Binder design against a UPF0149 family protein

The starting design was a 67-residue helical minibinder that lay with its third helix against a UPF0149 family protein from an unclassified Salinisphaera.

Target, possibly one domain of the protein: MNETSESRYDGLARRLSEAGATQDPAEVHGSLCGALCLHDQLPTVDLVEGADAEALQPLLQALQEFSLEGLYDSDSGFQPLLPDDQAPLPRRVKALASWCSGFVYGIASHGEFDLTHCTDEVQEVVRDLTELSRASLTDEDAGGEQGEADYAELVEYVRVGVQLIFLEMRTAERQDEPDARLH

Starting binder: MKSLEELVREIIEENGSDPKEEVEKFIEENEDEDPAYKRELKIILVQRYILGEIDISPEELREILKR

All structures and outcomes here were computed, and none was measured at the bench.

On the binder's helix 3, I43, V46, I50 and L51 covered a surface running from target V104, Y105 and A108 to target T130. R39 formed salt bridges with target E27 and E49, and Q47 hydrogen-bonded to target S133. The loop residue E53 paired with target R134, while P58 and L65 made contact from helix 4.

Round 1 tried K42M/I43M, at helix 3 positions that both rested on target Y105. Per the run, the pair appeared to compromise predicted binding. Both methionines kept that contact and M43 also reached target E27 and S101, but P58 and L65 lost their hold. The flexible replacements may have shifted how the binder sat.

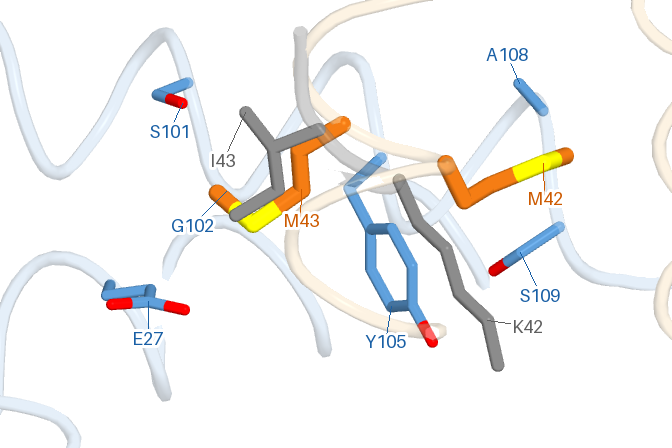
K42M and I43M near target E27, S101 and Y105, with old side chains gray, new ones orange and target residues blue. These views use one predicted model apiece and draw its polar contacts as dashes; a bond that most other predictions lack is treated as absent in the text.

Round 2 made E53Q/L65F, changing the loop partner of target R134 and the leucine against target A108 and S109. Computed binding was essentially unaltered, so the starting design remained the incumbent. Q53 only grazed the arginine, while F65 added target Y105 and V46 lost it. Either the salt bridge mattered little or the larger ring offset its loss.

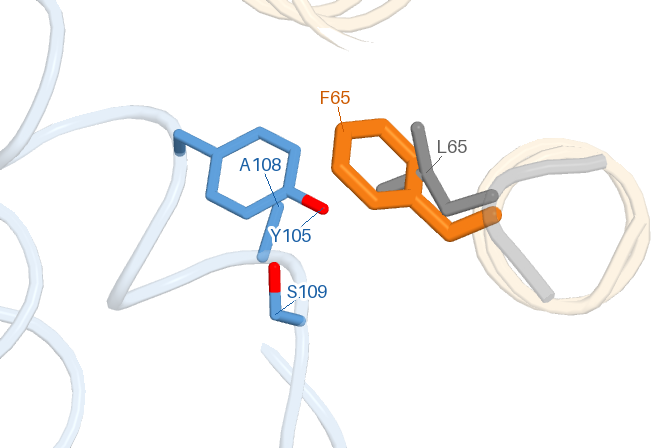
L65F beside target Y105, A108 and S109.

Round 3 revisited those positions in I43V/E53R/L65F, also shortening the isoleucine on target Y105. According to the prediction, this made the binder worse at holding the target. V43 still met the tyrosine, R53 found no partner, and R39 lost its bridge to target E49. Since F65 had been tolerated in round 2, the smaller valine or a positive charge near target R134 seemed the likelier cause.

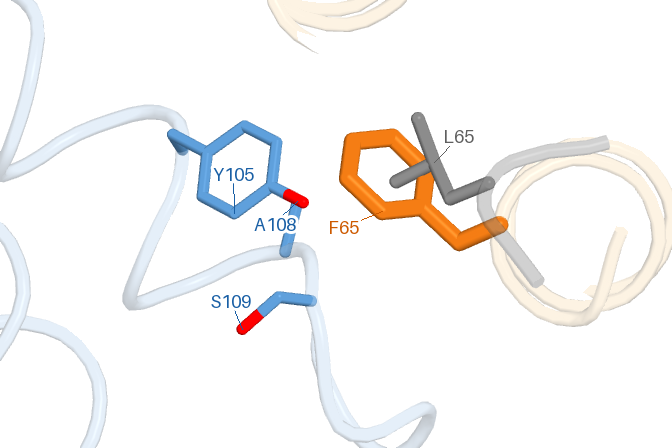
L65F with target Y105, A108 and S109.

Round 4 tested Q47E/R62K. Q47 lay against target T130 and R134 besides bonding to S133, and R62 on helix 4 skimmed the target's G111–F113 loop. The variant was predicted to fall below the incumbent. E47 hydrogen-bonded to target S101 and S133 but left R134, and K62 stayed peripheral. The cost of partly burying a charge may have outweighed the added bond.

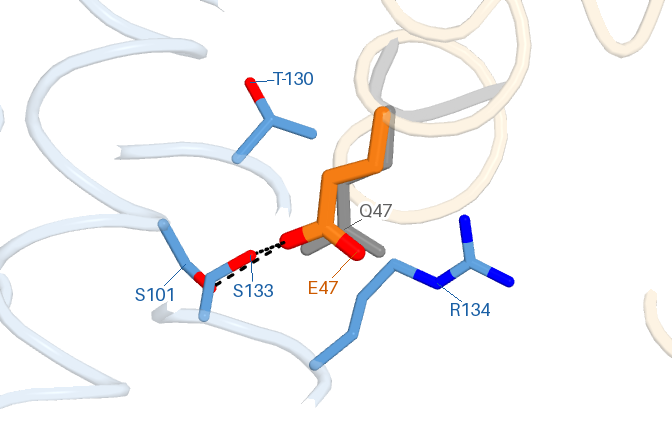
Q47E among target S101, T130, S133 and R134.

Round 5 introduced P19A/R48K, on helices 2 and 3, where neither residue regularly touched the target. The changes appeared to boost predicted binding, and this design became the incumbent. A19 remained off the interface, and K48 sat near the similarly positive target R134, so contacts did not explain the gain. Alanine might have steadied helix 2, but it was not tested alone.

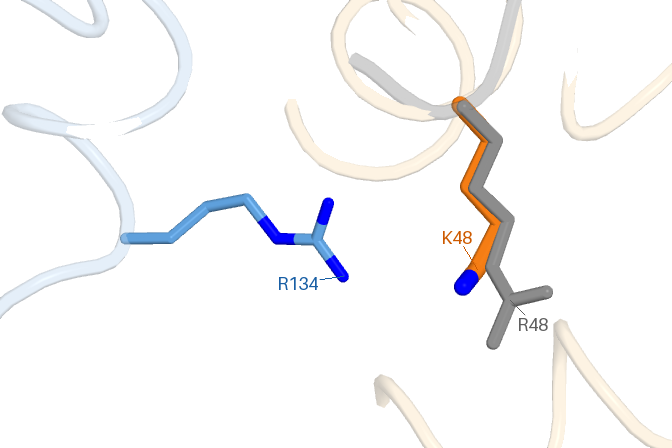
R48K near target R134.

Round 6 made R39K/I50K on helix 3. In the incumbent, R39 touched target Q23 and paired with E27, while I50 nestled among target V104, L115, V126, R127 and T130. Computed binding was far weaker, and the binder could not be placed reliably. A charge in that largely nonpolar pocket was a plausible cause, though lysine at 39 also gave up arginine's broad hydrogen-bonding group.

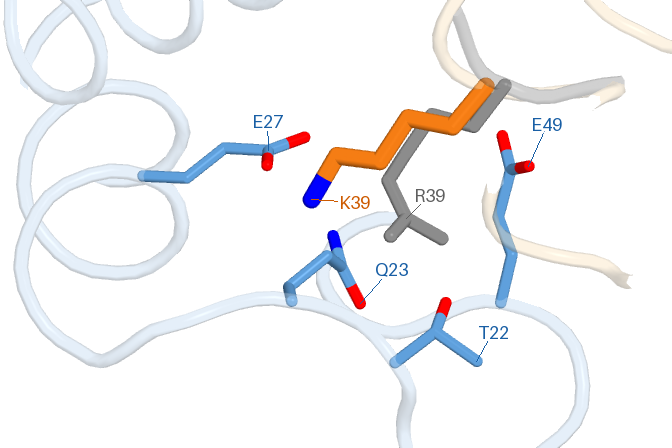
R39K near target T22, Q23, E27 and E49, with the variant overlaid on the earlier design's pose.

Round 7 changed the same positions in R39L/V46A/I50V, along with the valine covering target V104, Y105 and A108. The prediction made this binder worse at holding the target. L39 touched target Q23, E49 and Y105 but could form no salt bridge, A46 kept only target Y105, and V50 only target V104. E53 also lost its bridge. New contacts elsewhere, including K42 with target E49, apparently could not make up for these losses.

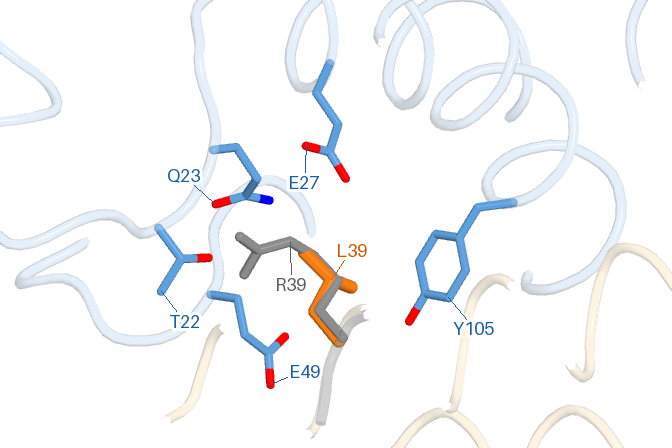
R39L beside target Q23, E27, E49 and Y105.

Round 8 tried Q47N/L51V, shortening the helix 3 glutamine bonded to target S133 and the leucine spanning target T130, E131 and R134. Against the incumbent, the modelled result was worse. N47 kept target T130 but lost the hydrogen bond, V51 scarcely reached the surface, and the E53 bridge disappeared. Side-chain length seemed to matter along this stretch.

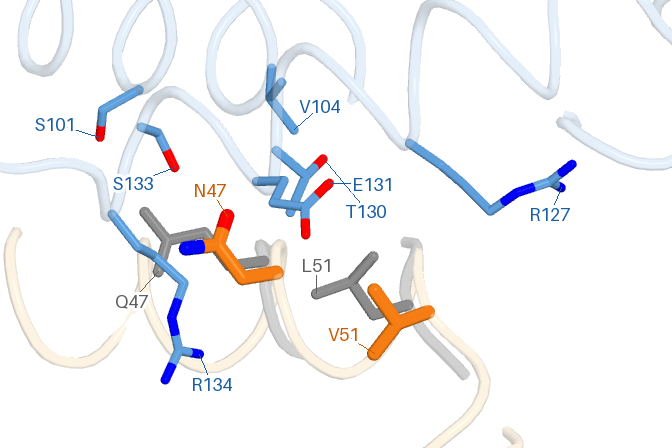
Q47N and L51V facing target T130, E131, S133 and R134.

Round 9 tested Y49E/P58D/L61F. Y49 on helix 3 brushed target D114 and L115, while on helix 4 P58 rested on target D114 and L61 grazed target A108. The set appeared to compromise predicted binding. None of the replacements held a lasting contact, and the two new acids may have been repelled by target D114.

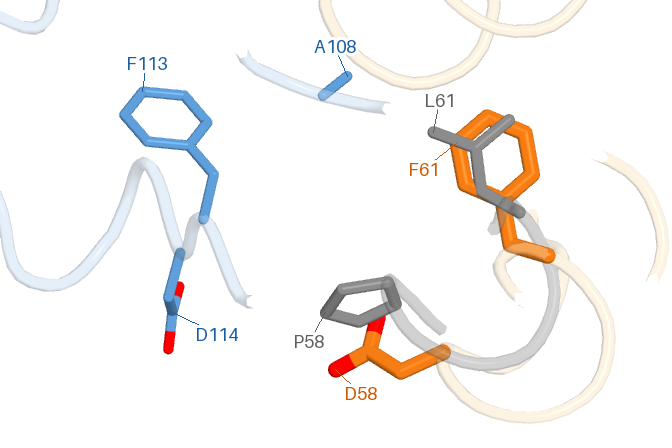
P58D and L61F near target A108, F113 and D114.

Round 10 made N15L/K42R/R62E. N15 on helix 1 was off the interface, K42 lay on target Y105, and R62 now hydrogen-bonded to the backbone of target G111. Computed binding was weaker. L15 stayed away, R42 kept the tyrosine, and E62 touched the glycine without bonding to it. Glutamate cannot donate a hydrogen bond to a backbone carbonyl, which may have contributed.

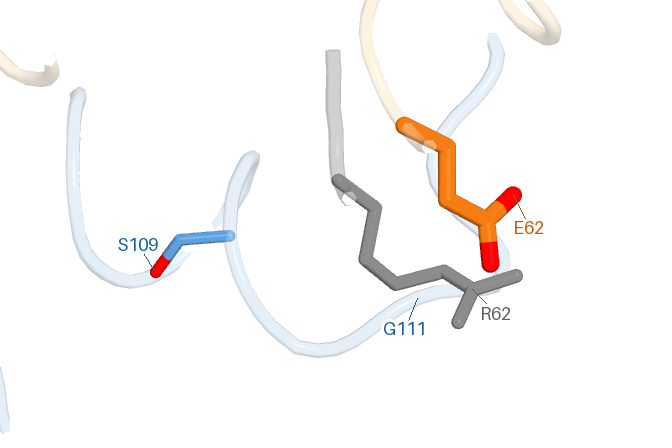
R62E beside target S109 and G111.

Round 11 tried D34Q/Q47I/L65M, changing a loop residue clear of the target, the glutamine bonded to target S133, and the leucine on target S109. According to the prediction, the binder became far worse at holding the target, with no dependable docked arrangement. Isoleucine could not supply the glutamine's hydrogen bond, a likely problem, although the other changes could not be excluded.

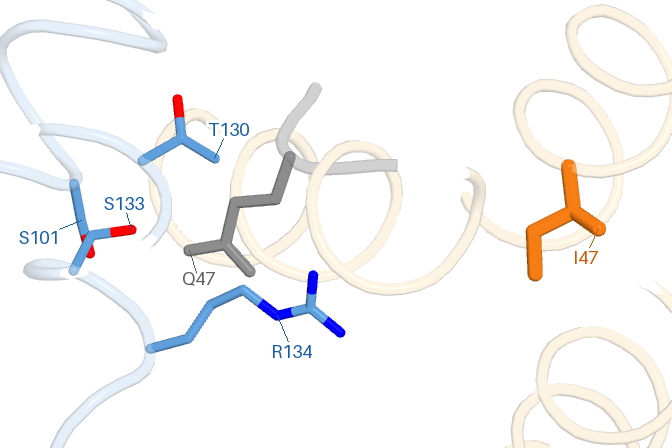
Q47I near target S101, T130, S133 and R134, with the variant overlaid on the earlier design's pose.

Round 12 tested A36S/P58G/R62K, whose original residues met target T22, D114 and the G111 backbone, respectively. The variant was predicted to be about equivalent and was not kept. S36 and K62 made only glancing contact and G58 none, while L51 gained target R127. These edge contacts seemed dispensable here, and the tolerance of K62 pointed toward Q47E as the liability in round 4.

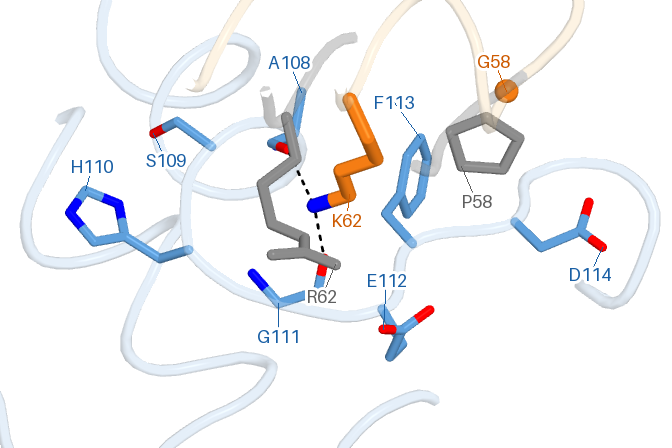
P58G and R62K along the target's A108–D114 segment.

Round 13 combined R39L/Q47N/L51Y, replacing the helix 3 partners of target E27, of target S133, and of target T130, E131 and R134. The changes appeared to compromise predicted binding severely, leaving no trustworthy pose. L39 and N47 had each appeared in a weaker design already. Losing both polar anchors together may have been too much, or the tyrosine may have been too bulky.

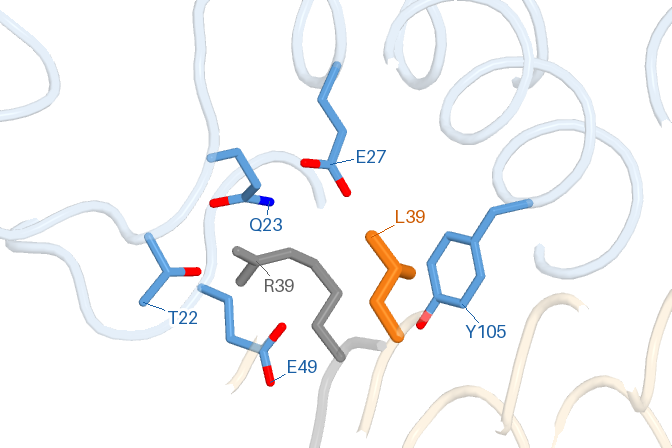
R39L with target T22, Q23, E27, E49 and Y105.

Round 14 made K42G/I54F/K66R. K42 rested on target Y105, whereas I54 in the loop and K66 on helix 4 had no regular partners. Computed binding was tighter, making this the new incumbent. G42 hardly met the tyrosine, and F54 and R66 stayed off the target, but I43 gained target S101 and L51 gained target R127. Removing the lysine may have let helix 3 settle closer, though no change was isolated.

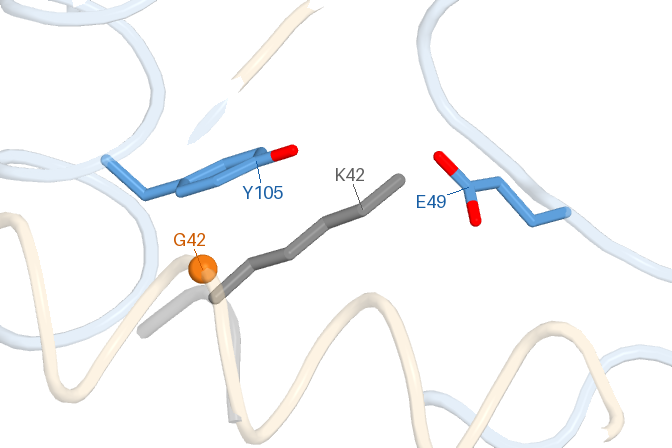
K42G near target E49 and Y105.

Round 15 tried E22A/K38R, at positions on helices 2 and 3 that did not engage the target. The prediction left the binder no better or worse at holding it, and the incumbent stood. Neither new residue made contact, and R39 lost a hydrogen bond to target T22 at no evident cost.

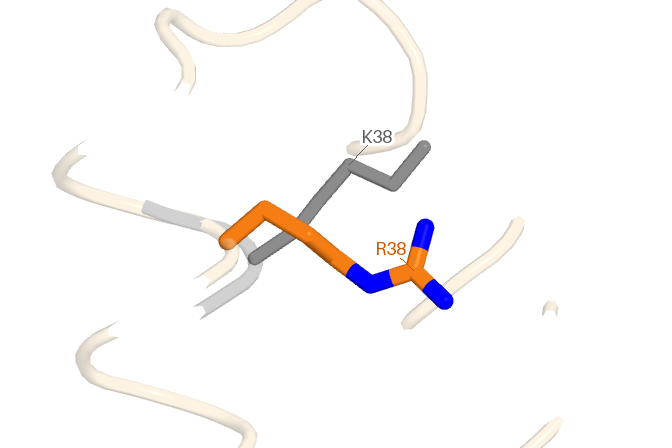
K38R, with no target residue close enough to draw.

Round 16 tested G42A/E53D/R62A. G42 lay just within reach of target Y105, E53 paired with target R134, and R62 hydrogen-bonded to the backbone of target G111 and F113. The modelled result was worse than the incumbent. A42 remained marginal, D53 lost the bridge, and A62 merely touched target H110. E5 picked up target R134 and I50 traded target V104 for L115, suggesting that the binder shifted as its polar contacts went.

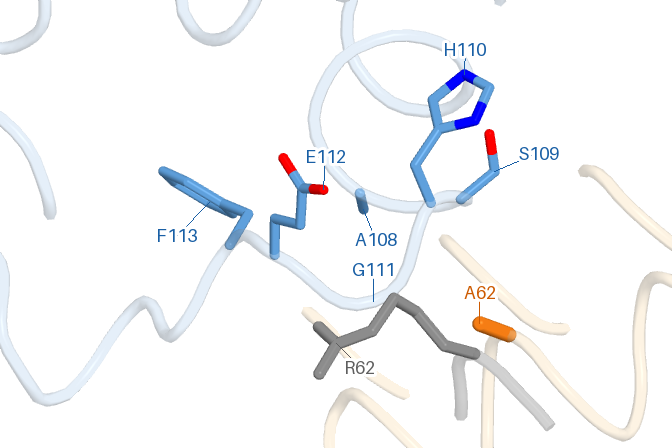
R62A beside target H110, G111, E112 and F113.

Round 17 made E5D/E22A/K38R, adding a change at a noncontacting helix 1 position to the pair from round 15. It appeared neutral for predicted binding and was not adopted. D5 only brushed target R134, and the other two again stayed clear.

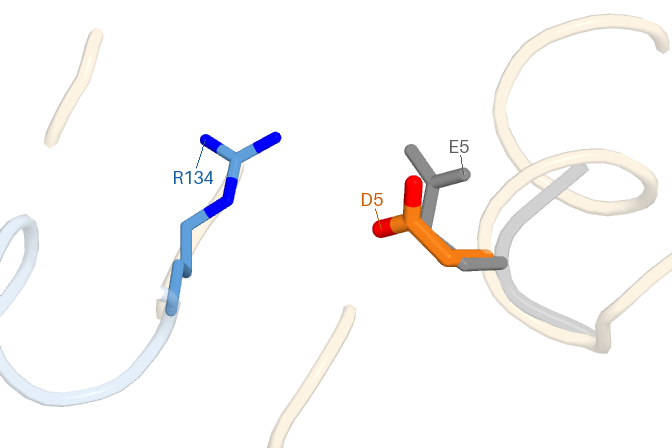
E5D near target R134.

The best design came from round 14 and carried P19A/K42G/R48K/I54F/K66R. It was predicted to bind far better than the start, with a confidently modelled interface.

Final binder: MKSLEELVREIIEENGSDAKEEVEKFIEENEDEDPAYKRELGIILVQKYILGEFDISPEELREILRR

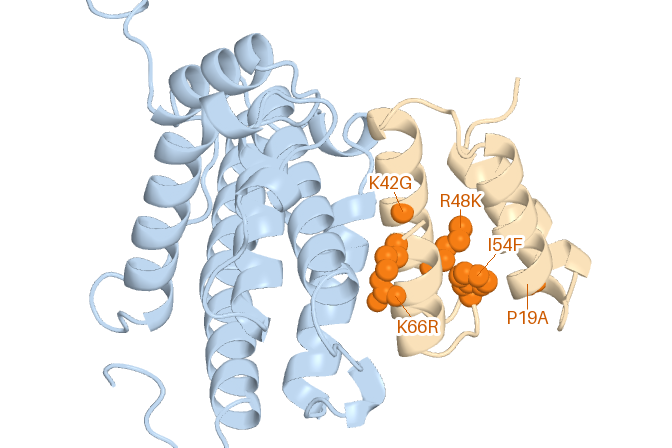
The final complex, with the target pale blue, the binder pale orange and the changed side chains as orange spheres.

For this target, the predictions favored full-sized nonpolar side chains along helix 3: I43 and V46 over target Y105, I50 between target V104 and V126, and L51 across target T130. They also favored arginine at 39 for target E27 and glutamine at 47 for target S133. Every variant that altered 39, 43, 46, 47, 50 or 51 fared worse, though always with several changes at once.

The edges were more forgiving. E53 paired with target R134 and R62 bonded to the backbone at target G111 and F113, but glutamine at 53, lysine at 62 and phenylalanine at 65 each appeared in a neutral variant. Position 42 needed no side chain, and both gains came from changes that added little direct contact themselves. The predictions argued against shrinking the central side chains, putting charge at 47 or 50, reversing the charge at 53 or 62, and placing acids near target D114.